Nanobody design against a Deinococcus MerR family regulator

A tyrosine on one helix is the landmark of this site on a MerR family transcriptional regulator from Deinococcus. The site also holds a second tyrosine, several hydrophobic residues and three arginines. The binder is a 118-residue nanobody (VHH).

Target sequence: MDYSIDDVTRITGFSKHTLRYYERAGLLDPVDRNPSGHRRYTEMDIGRLTFLGKLRTTGMGIQDMRLYIELLRQGDHTRVDRLMMLENHHQQVLQQIAALQDALKAIEYKIDLYRKTSN

Starting nanobody: QVKLEESGGGLVQAGGSLRLSCAASGSTFSTYVMGWFRQAPGKEREFVADINEDGSDTYYADSVKGRFTIYRDNYKNTVYLQMNSLKPEDTAVYYCNAFEIFSRPKYWGQGTQVTVSS

This is the structural model for those sequences.
């Protein structure tokens, strides 16, 4: 299944310029073109964009994002390095969840306190 | 979010030079890919140049390559476009742009007019 650049923009929310930047900067694999010269994206390209977006929105730093993508481009021999990066990020996300849960408890306590005193 | 303000536009003779500046405020500048776009009357906005977060990678549209230079100063939270050997076809409103890789928001300045007379 092949996707046009317009399809990818609609699915991922990245602008056409941003997608072209990713291809040029090596943040995506080289994209095939149809006989008319139009870019054709795969389901794997969509999945990669979505996954990298999730890494970014959960706080992976820009330098780590670029390193992870460079390791992806180098191929299977970097699999262990990439795994270590994701395991570290996984721990950071778990810490974020715990911090948010603790903050939520404090907020709930304050809400309950204010409700009892605002009669 | 980041707020962008362009400056340095004006009227210049063909063959002359201008330097555009785009000052960023509000957020961490050093995590943004910065770029310049331009729009001439009656035409679509077109890409001019961009530069990655630490300035190590730059790219230029063919129409400006060799004449324009993009660079950044992450200390001053500013990206620059040095425009040399200006031509009348460079006349446009120039817009500064910023985005973080794999983040959806993109930010634009209000633009600065560059007019190149023959």
């Amino acid at each position: 299944m092949d996707y046009s650049i317009d399809d990818v923009t609609r699915i991922t929310g990245f602008s056409k310029h941003t997608l072209r930047y990713y291809e040029r900067a090596g943040l995506l694999d080289p994209v095939d073109r149809n006989p008319s010269g139009h870019r054709r994206y795969t389901e794997m390209d969509i999945g990669r964009l979505t996954f990298l977006g999730k890494l970014r929105t959960t706080g992976m730093g820009i330098q780590d994002m670029r390193l992870y993508i460079e390791l992806l481009r180098q191929g299977d021999h970097t699999r262990v390095d990439r795994l270590m990066m994701l395991e570290n990020h996984h721990q950071q996300v778990l810490q974020q969840i715990a911090a948010l849960q603790d903050a939520l408890k404090a907020i709930e306590y304050k809400i309950d306190l204010y409700r009892k005193t605002s009669n | 979010q980041v707020k962008l303000e362009e400056s340095g536009g004006g009227l210049v003779q063909a063959g002359g030079s201008l330097r555009l500046s785009c000052a960023a405020s509000g957020s961490t500048f050093s995590t943004y890919v910065m770029g310049w776009f331009r729009q001439a009357p009656g035409k679509e906005r077109e890409f001019v140049a961009d530069i990655n977060e630490d300035g190590s990678d730059t790219y230029y549209a063919d129409s400006v390559k060799g004449r324009f230079t993009i660079y950044r100063d992450n200390y001053k939270n500013t990206v620059y476009l040095q425009m040399n050997s200006l031509k009348p076809e460079d006349t446009a409103v120039y817009y500064c742009n910023a985005f973080e890789i794999f983040s959806r928001p993109k930010y634009w300045g209000q633009g600065t007019q560059v007019t190149v007379s023959s």

Every structure here, and every gain, loss or tie in binding, is computed rather than measured. Numbering runs sequentially along each chain, without an antibody scheme. Each candidate makes one mutation in the template, the best nanobody so far, and is compared with it. The template changes only where stated.

1. Would p.Ile101Val bind more weakly than the template, or more strongly? Result: much more weakly, the prediction says. Ile101 in CDR3 rests against target Tyr22, Leu27 and Ile62. Valine is just one carbon smaller, yet yields no reliable complex, suggesting that this hydrophobic patch needs filling completely.

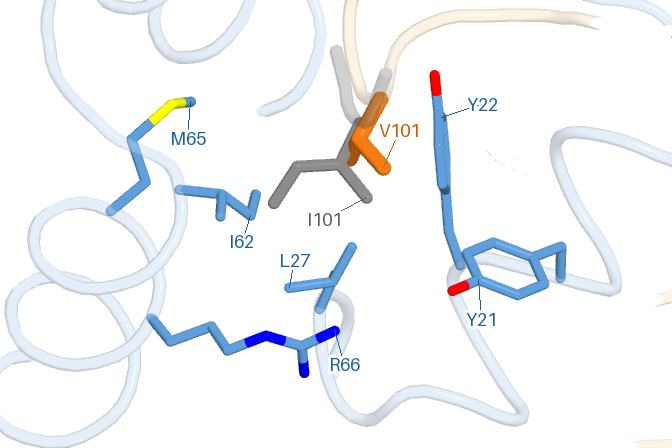
The p.Ile101Val site, with the old side chain gray, the new one orange, and target residues including Tyr22, Leu27 and Ile62 blue. The close-ups each come from a single predicted structure, whose polar contacts are dashed; the text goes by what most predictions agree on, which may be fewer bonds.

2. Is p.Asp50Tyr affinity-enhancing, affinity-reducing or neutral? Result: predicted to be strongly affinity-reducing. Asp50 in CDR2 touches target Tyr21 and forms a salt bridge with target Arg24. The candidate cannot be placed with confidence, perhaps because the bulky ring lacks room.

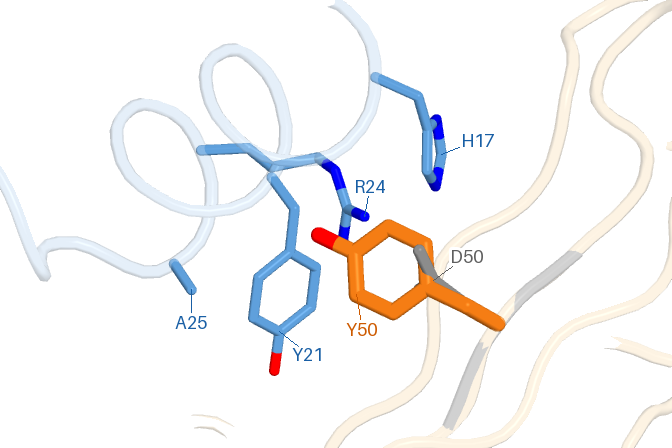
The p.Asp50Tyr candidate laid onto the template's pose, near target Tyr21 and Arg24.

3. True or false: p.Ile101Asn binds less tightly than the template? Result: true, far less tightly as modelled. No dependable arrangement replaces isoleucine's contacts with target Tyr22, Leu27 and Ile62. A polar amide is probably costly to bury there.

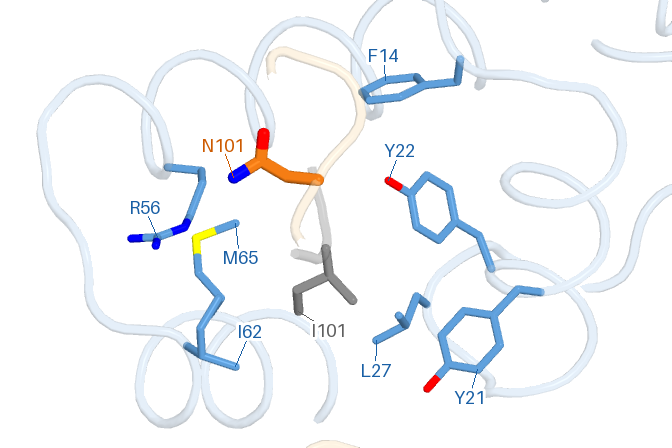
The p.Ile101Asn candidate laid onto the template's pose, among target Tyr22, Leu27 and Ile62.

4. Would you regret ordering p.Val33Ile, binding-wise? Result: probably; predicted binding gets much worse. This CDR1 position meets target Tyr21 before and after. Binder Asp50, however, leaves that tyrosine and gains a hydrogen bond to target His17, while binder Lys106 loses its bond to target Thr18. The extra carbon may disturb a close fit.

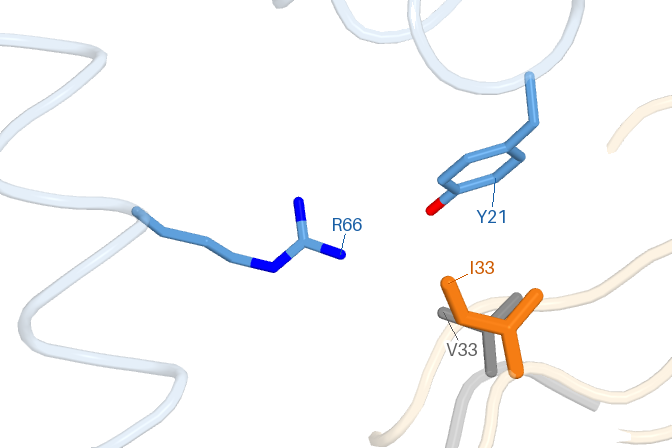
The p.Val33Ile site beside target Tyr21 and Arg66.

5. What does p.Glu100Gln do to affinity? Result: it raises predicted affinity, and this candidate becomes the template. Glu100 in CDR3 forms a salt bridge with target Arg56. Glutamine hydrogen-bonds to that arginine instead and also contacts target Ile62, while binder Ser103 gains its own bond to the arginine. These additions seem to outweigh the lost charge pair.

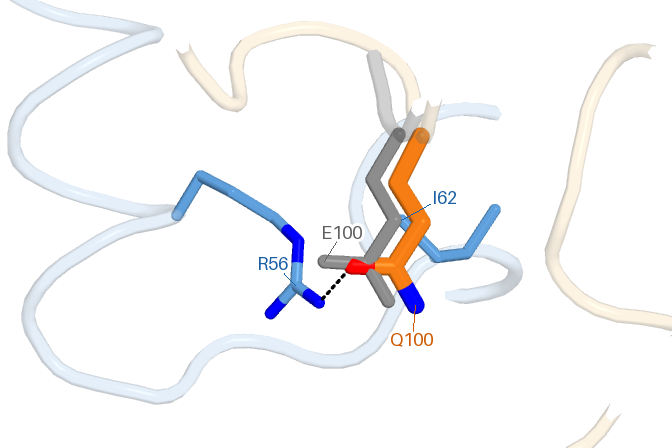
The p.Glu100Gln site with target Arg56 and Ile62.

6. In brief, what is the expected effect of p.Val33Phe? Result: it is expected to diminish binding greatly. Valine sits against target Tyr21, whereas phenylalanine gives no trustworthy complex. Two larger residues have now fared badly here, which points to limited space.

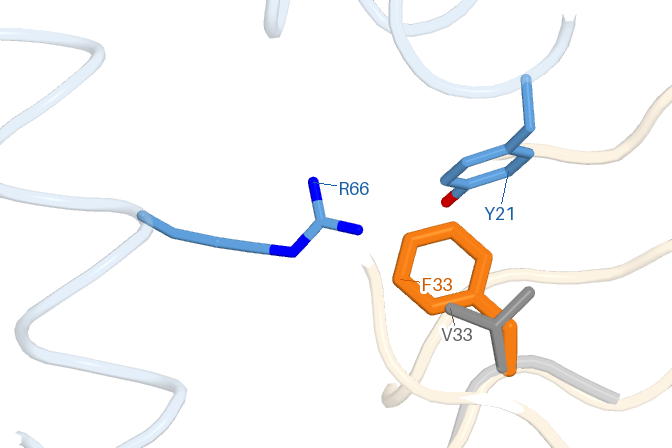
The p.Val33Phe candidate laid onto the template's pose, beside target Tyr21 and Arg66.

7. Would p.Ser103Gly bind more weakly than the template, or more strongly? Result: much more weakly, as computed. Glycine removes the CDR3 hydroxyl at a position that hydrogen-bonds to target Arg56, and the binding geometry becomes uncertain. Both the missing bond and a floppier loop could contribute.

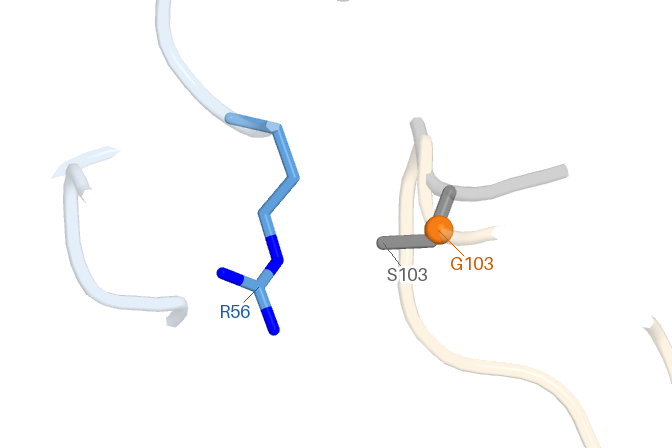
The p.Ser103Gly site next to target Arg56.

8. Is p.Lys106Glu affinity-enhancing, affinity-reducing or neutral? Result: predicted to be affinity-enhancing, so it joins Gln100 in the template. Lys106 in CDR3 hydrogen-bonds to target Ser15, His17 and Thr18. Glutamate keeps only the serine bond, while binder Asn97 gains one to the histidine. Negative charge may suit this arginine-rich site better, though the contacts alone do not explain the gain.

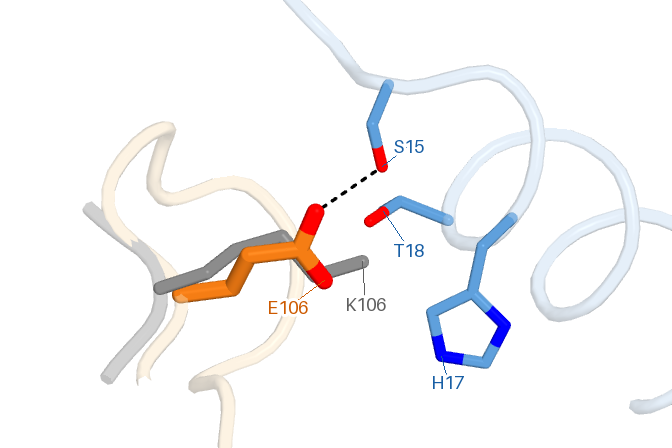
The p.Lys106Glu site with target Ser15, His17 and Thr18.

9. True or false: p.Phe99Asn binds less tightly than the template? Result: true, by a large predicted margin. Phe99 in CDR3 lies against target Thr18 and Tyr21. Asparagine gives no convincing complex, presumably because a small amide cannot replace the ring's broad nonpolar surface.

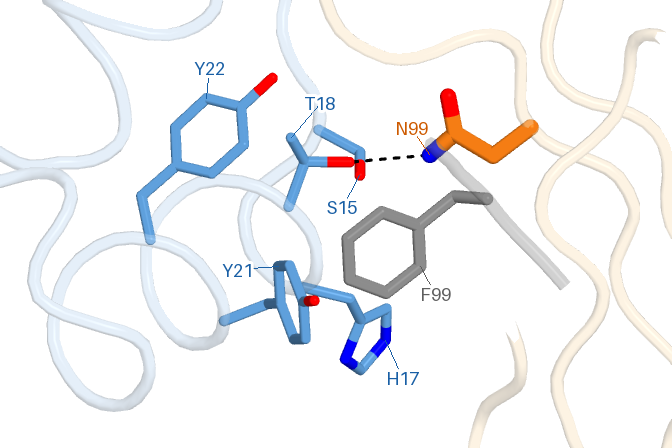
The p.Phe99Asn site near target Thr18 and Tyr21.

10. Would you regret ordering p.Asn52Val, binding-wise? Result: probably; computed binding falls sharply. Asn52 in CDR2 only grazes target Tyr21 and Arg66. Valine presses against that arginine and binder Phe47 reaches target Arg24, but binder Ile101 loses target Leu27. The new contacts may come at the expense of CDR3's fit.

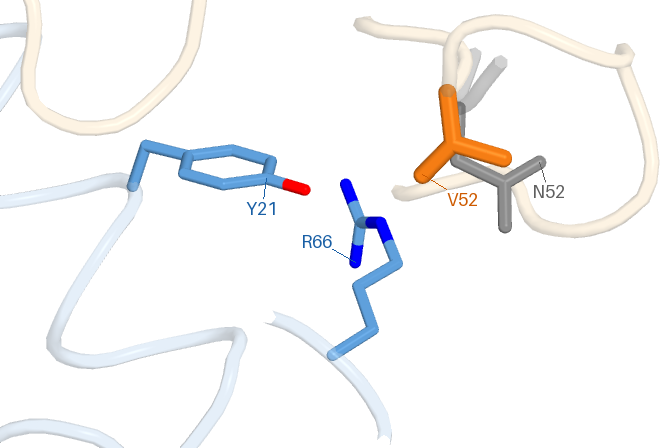
The p.Asn52Val site beside target Tyr21 and Arg66.

11. What does p.Ser103Arg do to affinity? Result: it lowers predicted affinity. Serine hydrogen-bonds to target Arg56; the new arginine lies against that residue and bonds to its backbone, bringing two positive charges together. Binder Gln100 loses its bond there, binder Glu53 slips off target Ile62, and binder Ile101 rearranges its contacts. Repulsion plausibly outweighs the added packing.

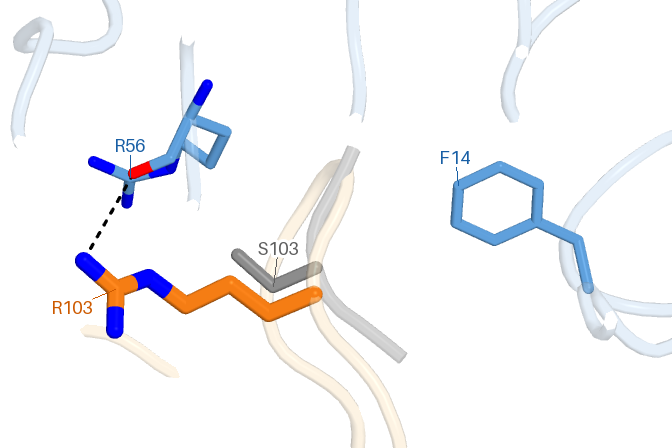
The p.Ser103Arg site with target Phe14 and Arg56.

12. In brief, what is the expected effect of p.Tyr59Ile? Result: it is expected to diminish binding. Tyr59 in CDR2 leans on target Arg24. Isoleucine keeps that contact and adds target Tyr21 and Ala25, but binder Asn97 loses its bond to target His17 and binder Ile101 parts from target Leu27. Local gains again seem to cost contacts elsewhere.

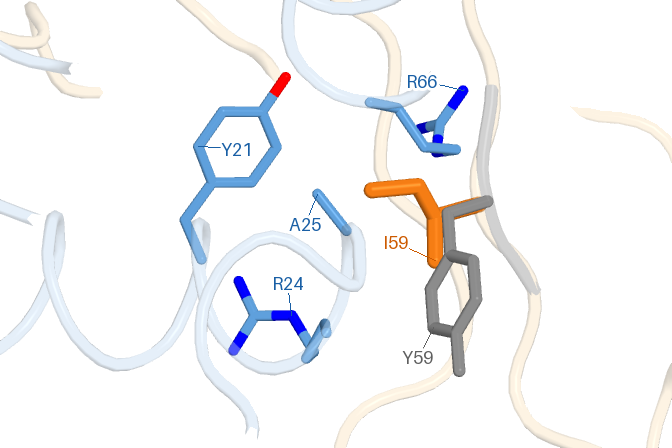
The p.Tyr59Ile site, with the template laid onto the new pose, near target Tyr21, Arg24 and Ala25.

13. Would p.Phe99Arg bind more weakly than the template, or more strongly? Result: far more weakly, as modelled. With the ring gone from target Thr18 and Tyr21, no reliable placement emerges. Arginine is large and asparagine small, so the shared problem is probably polarity or the loss of aromatic shape.

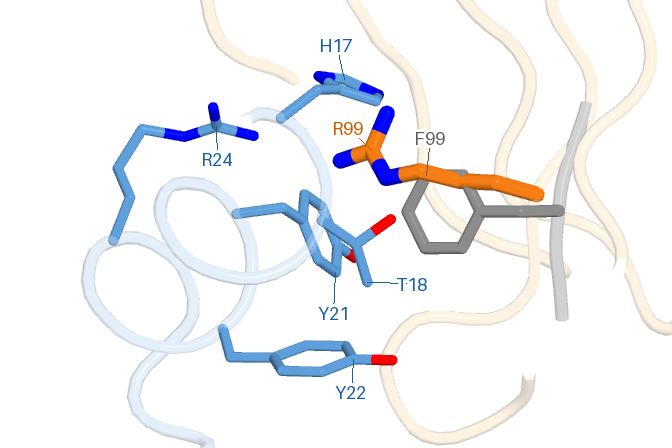
The p.Phe99Arg candidate laid onto the template's pose, near target Thr18, Tyr21 and Arg24.

14. Is p.Asp50Leu affinity-enhancing, affinity-reducing or neutral? Result: predicted to be roughly neutral, and the template keeps Asp50. Leucine still touches target Tyr21 but gives up the salt bridge to target Arg24, while binder Tyr59 gains contacts with target Tyr21 and Ala25. The bridge appears replaceable, so tyrosine's problem at position 50 is more likely size or shape.

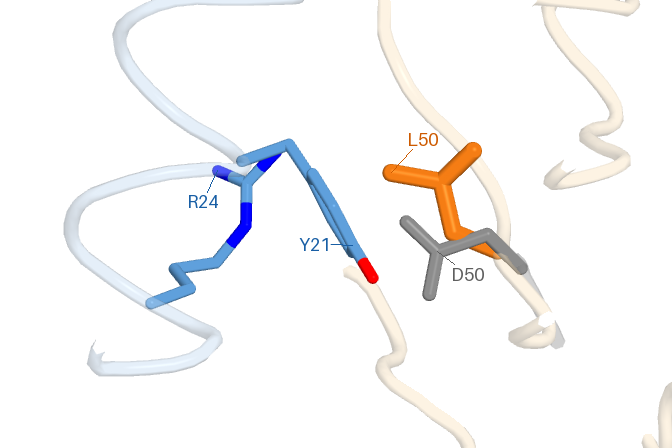
The p.Asp50Leu site with target Tyr21 and Arg24.

15. True or false: p.Phe102Leu binds less tightly than the template? Result: true, according to the prediction. Phe102 in CDR3 nestles among target Phe14, Tyr22, Leu27, Leu49, Leu52, Arg56, Met65 and Ile69. Leucine keeps the backbone hydrogen bond to target Tyr22 but no longer reaches target Phe14, Leu49, Arg56 or Ile69, and binder Ser103 loses its bond to the arginine. Leucine apparently underfills the pocket.

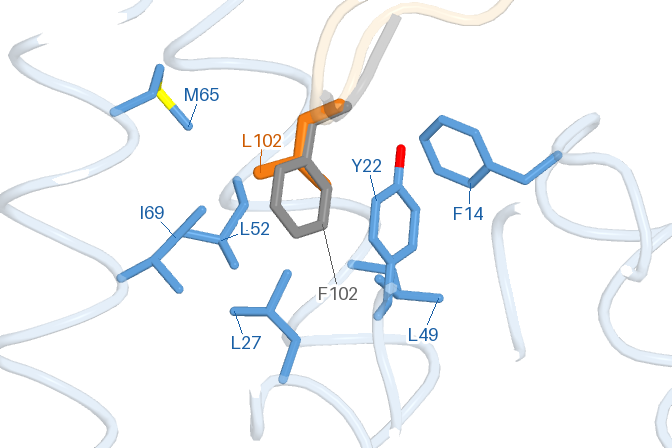
The p.Phe102Leu site among target Tyr22, Leu27, Leu49, Leu52 and Met65.

16. Would you regret ordering p.Glu53Asp, binding-wise? Result: probably; predicted binding is much worse. Glu53 in CDR2 contacts target Ile62 and forms a salt bridge with target Arg66. Aspartate loses the bridge and only brushes the isoleucine, while binder Asp50 and Ile101 lose touch with target Tyr21 and Arg66, respectively. The charge is unchanged, so reach is the likely issue.

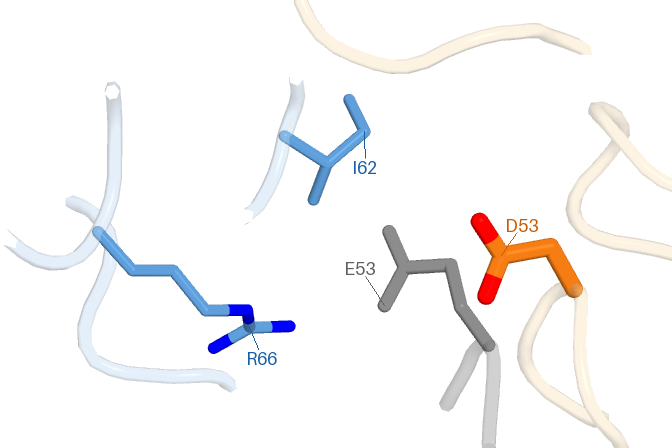
The p.Glu53Asp site beside target Ile62 and Arg66.

The best design overall is p.Glu100Gln/p.Lys106Glu. It is predicted to bind far better than the starting nanobody, and its interface is modelled with confidence.

Final nanobody: QVKLEESGGGLVQAGGSLRLSCAASGSTFSTYVMGWFRQAPGKEREFVADINEDGSDTYYADSVKGRFTIYRDNYKNTVYLQMNSLKPEDTAVYYCNAFQIFSRPEYWGQGTQVTVSS

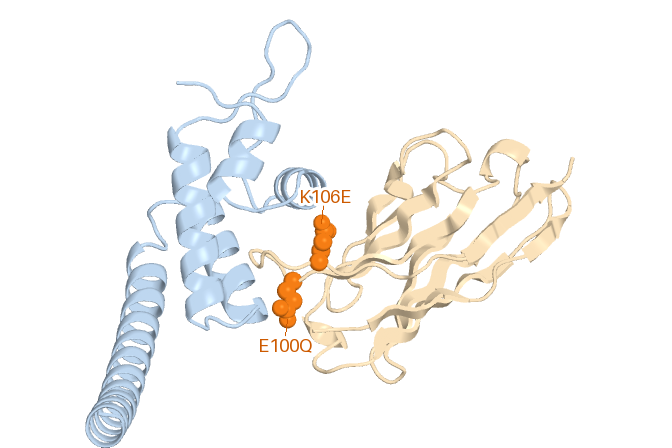
The whole final complex, with the target pale blue, the binder pale orange and the p.Glu100Gln/p.Lys106Glu side chains as orange spheres.

What does this target want from a binder? The predictions favor a hydrophobic core in CDR3: Phe99 against target Thr18 and Tyr21, Ile101 against target Tyr22, Leu27 and Ile62, and Phe102 filling the neighbouring pocket. Around that core they favor neutral hydrogen-bonding residues, Gln100 and Ser103, at target Arg56, and glutamate over lysine at binder position 106, by target Ser15.

In the other loops they favor a compact Val33, a Glu53 long enough to reach target Arg66, and keeping Asn52 and Tyr59. Binder position 50 accepts aspartate or leucine. They argue against smaller or polar residues in the core, extra bulk at binder position 33, tyrosine at 50, and glycine or arginine at 103. They also discourage added CDR2 packing that costs CDR3 its contacts.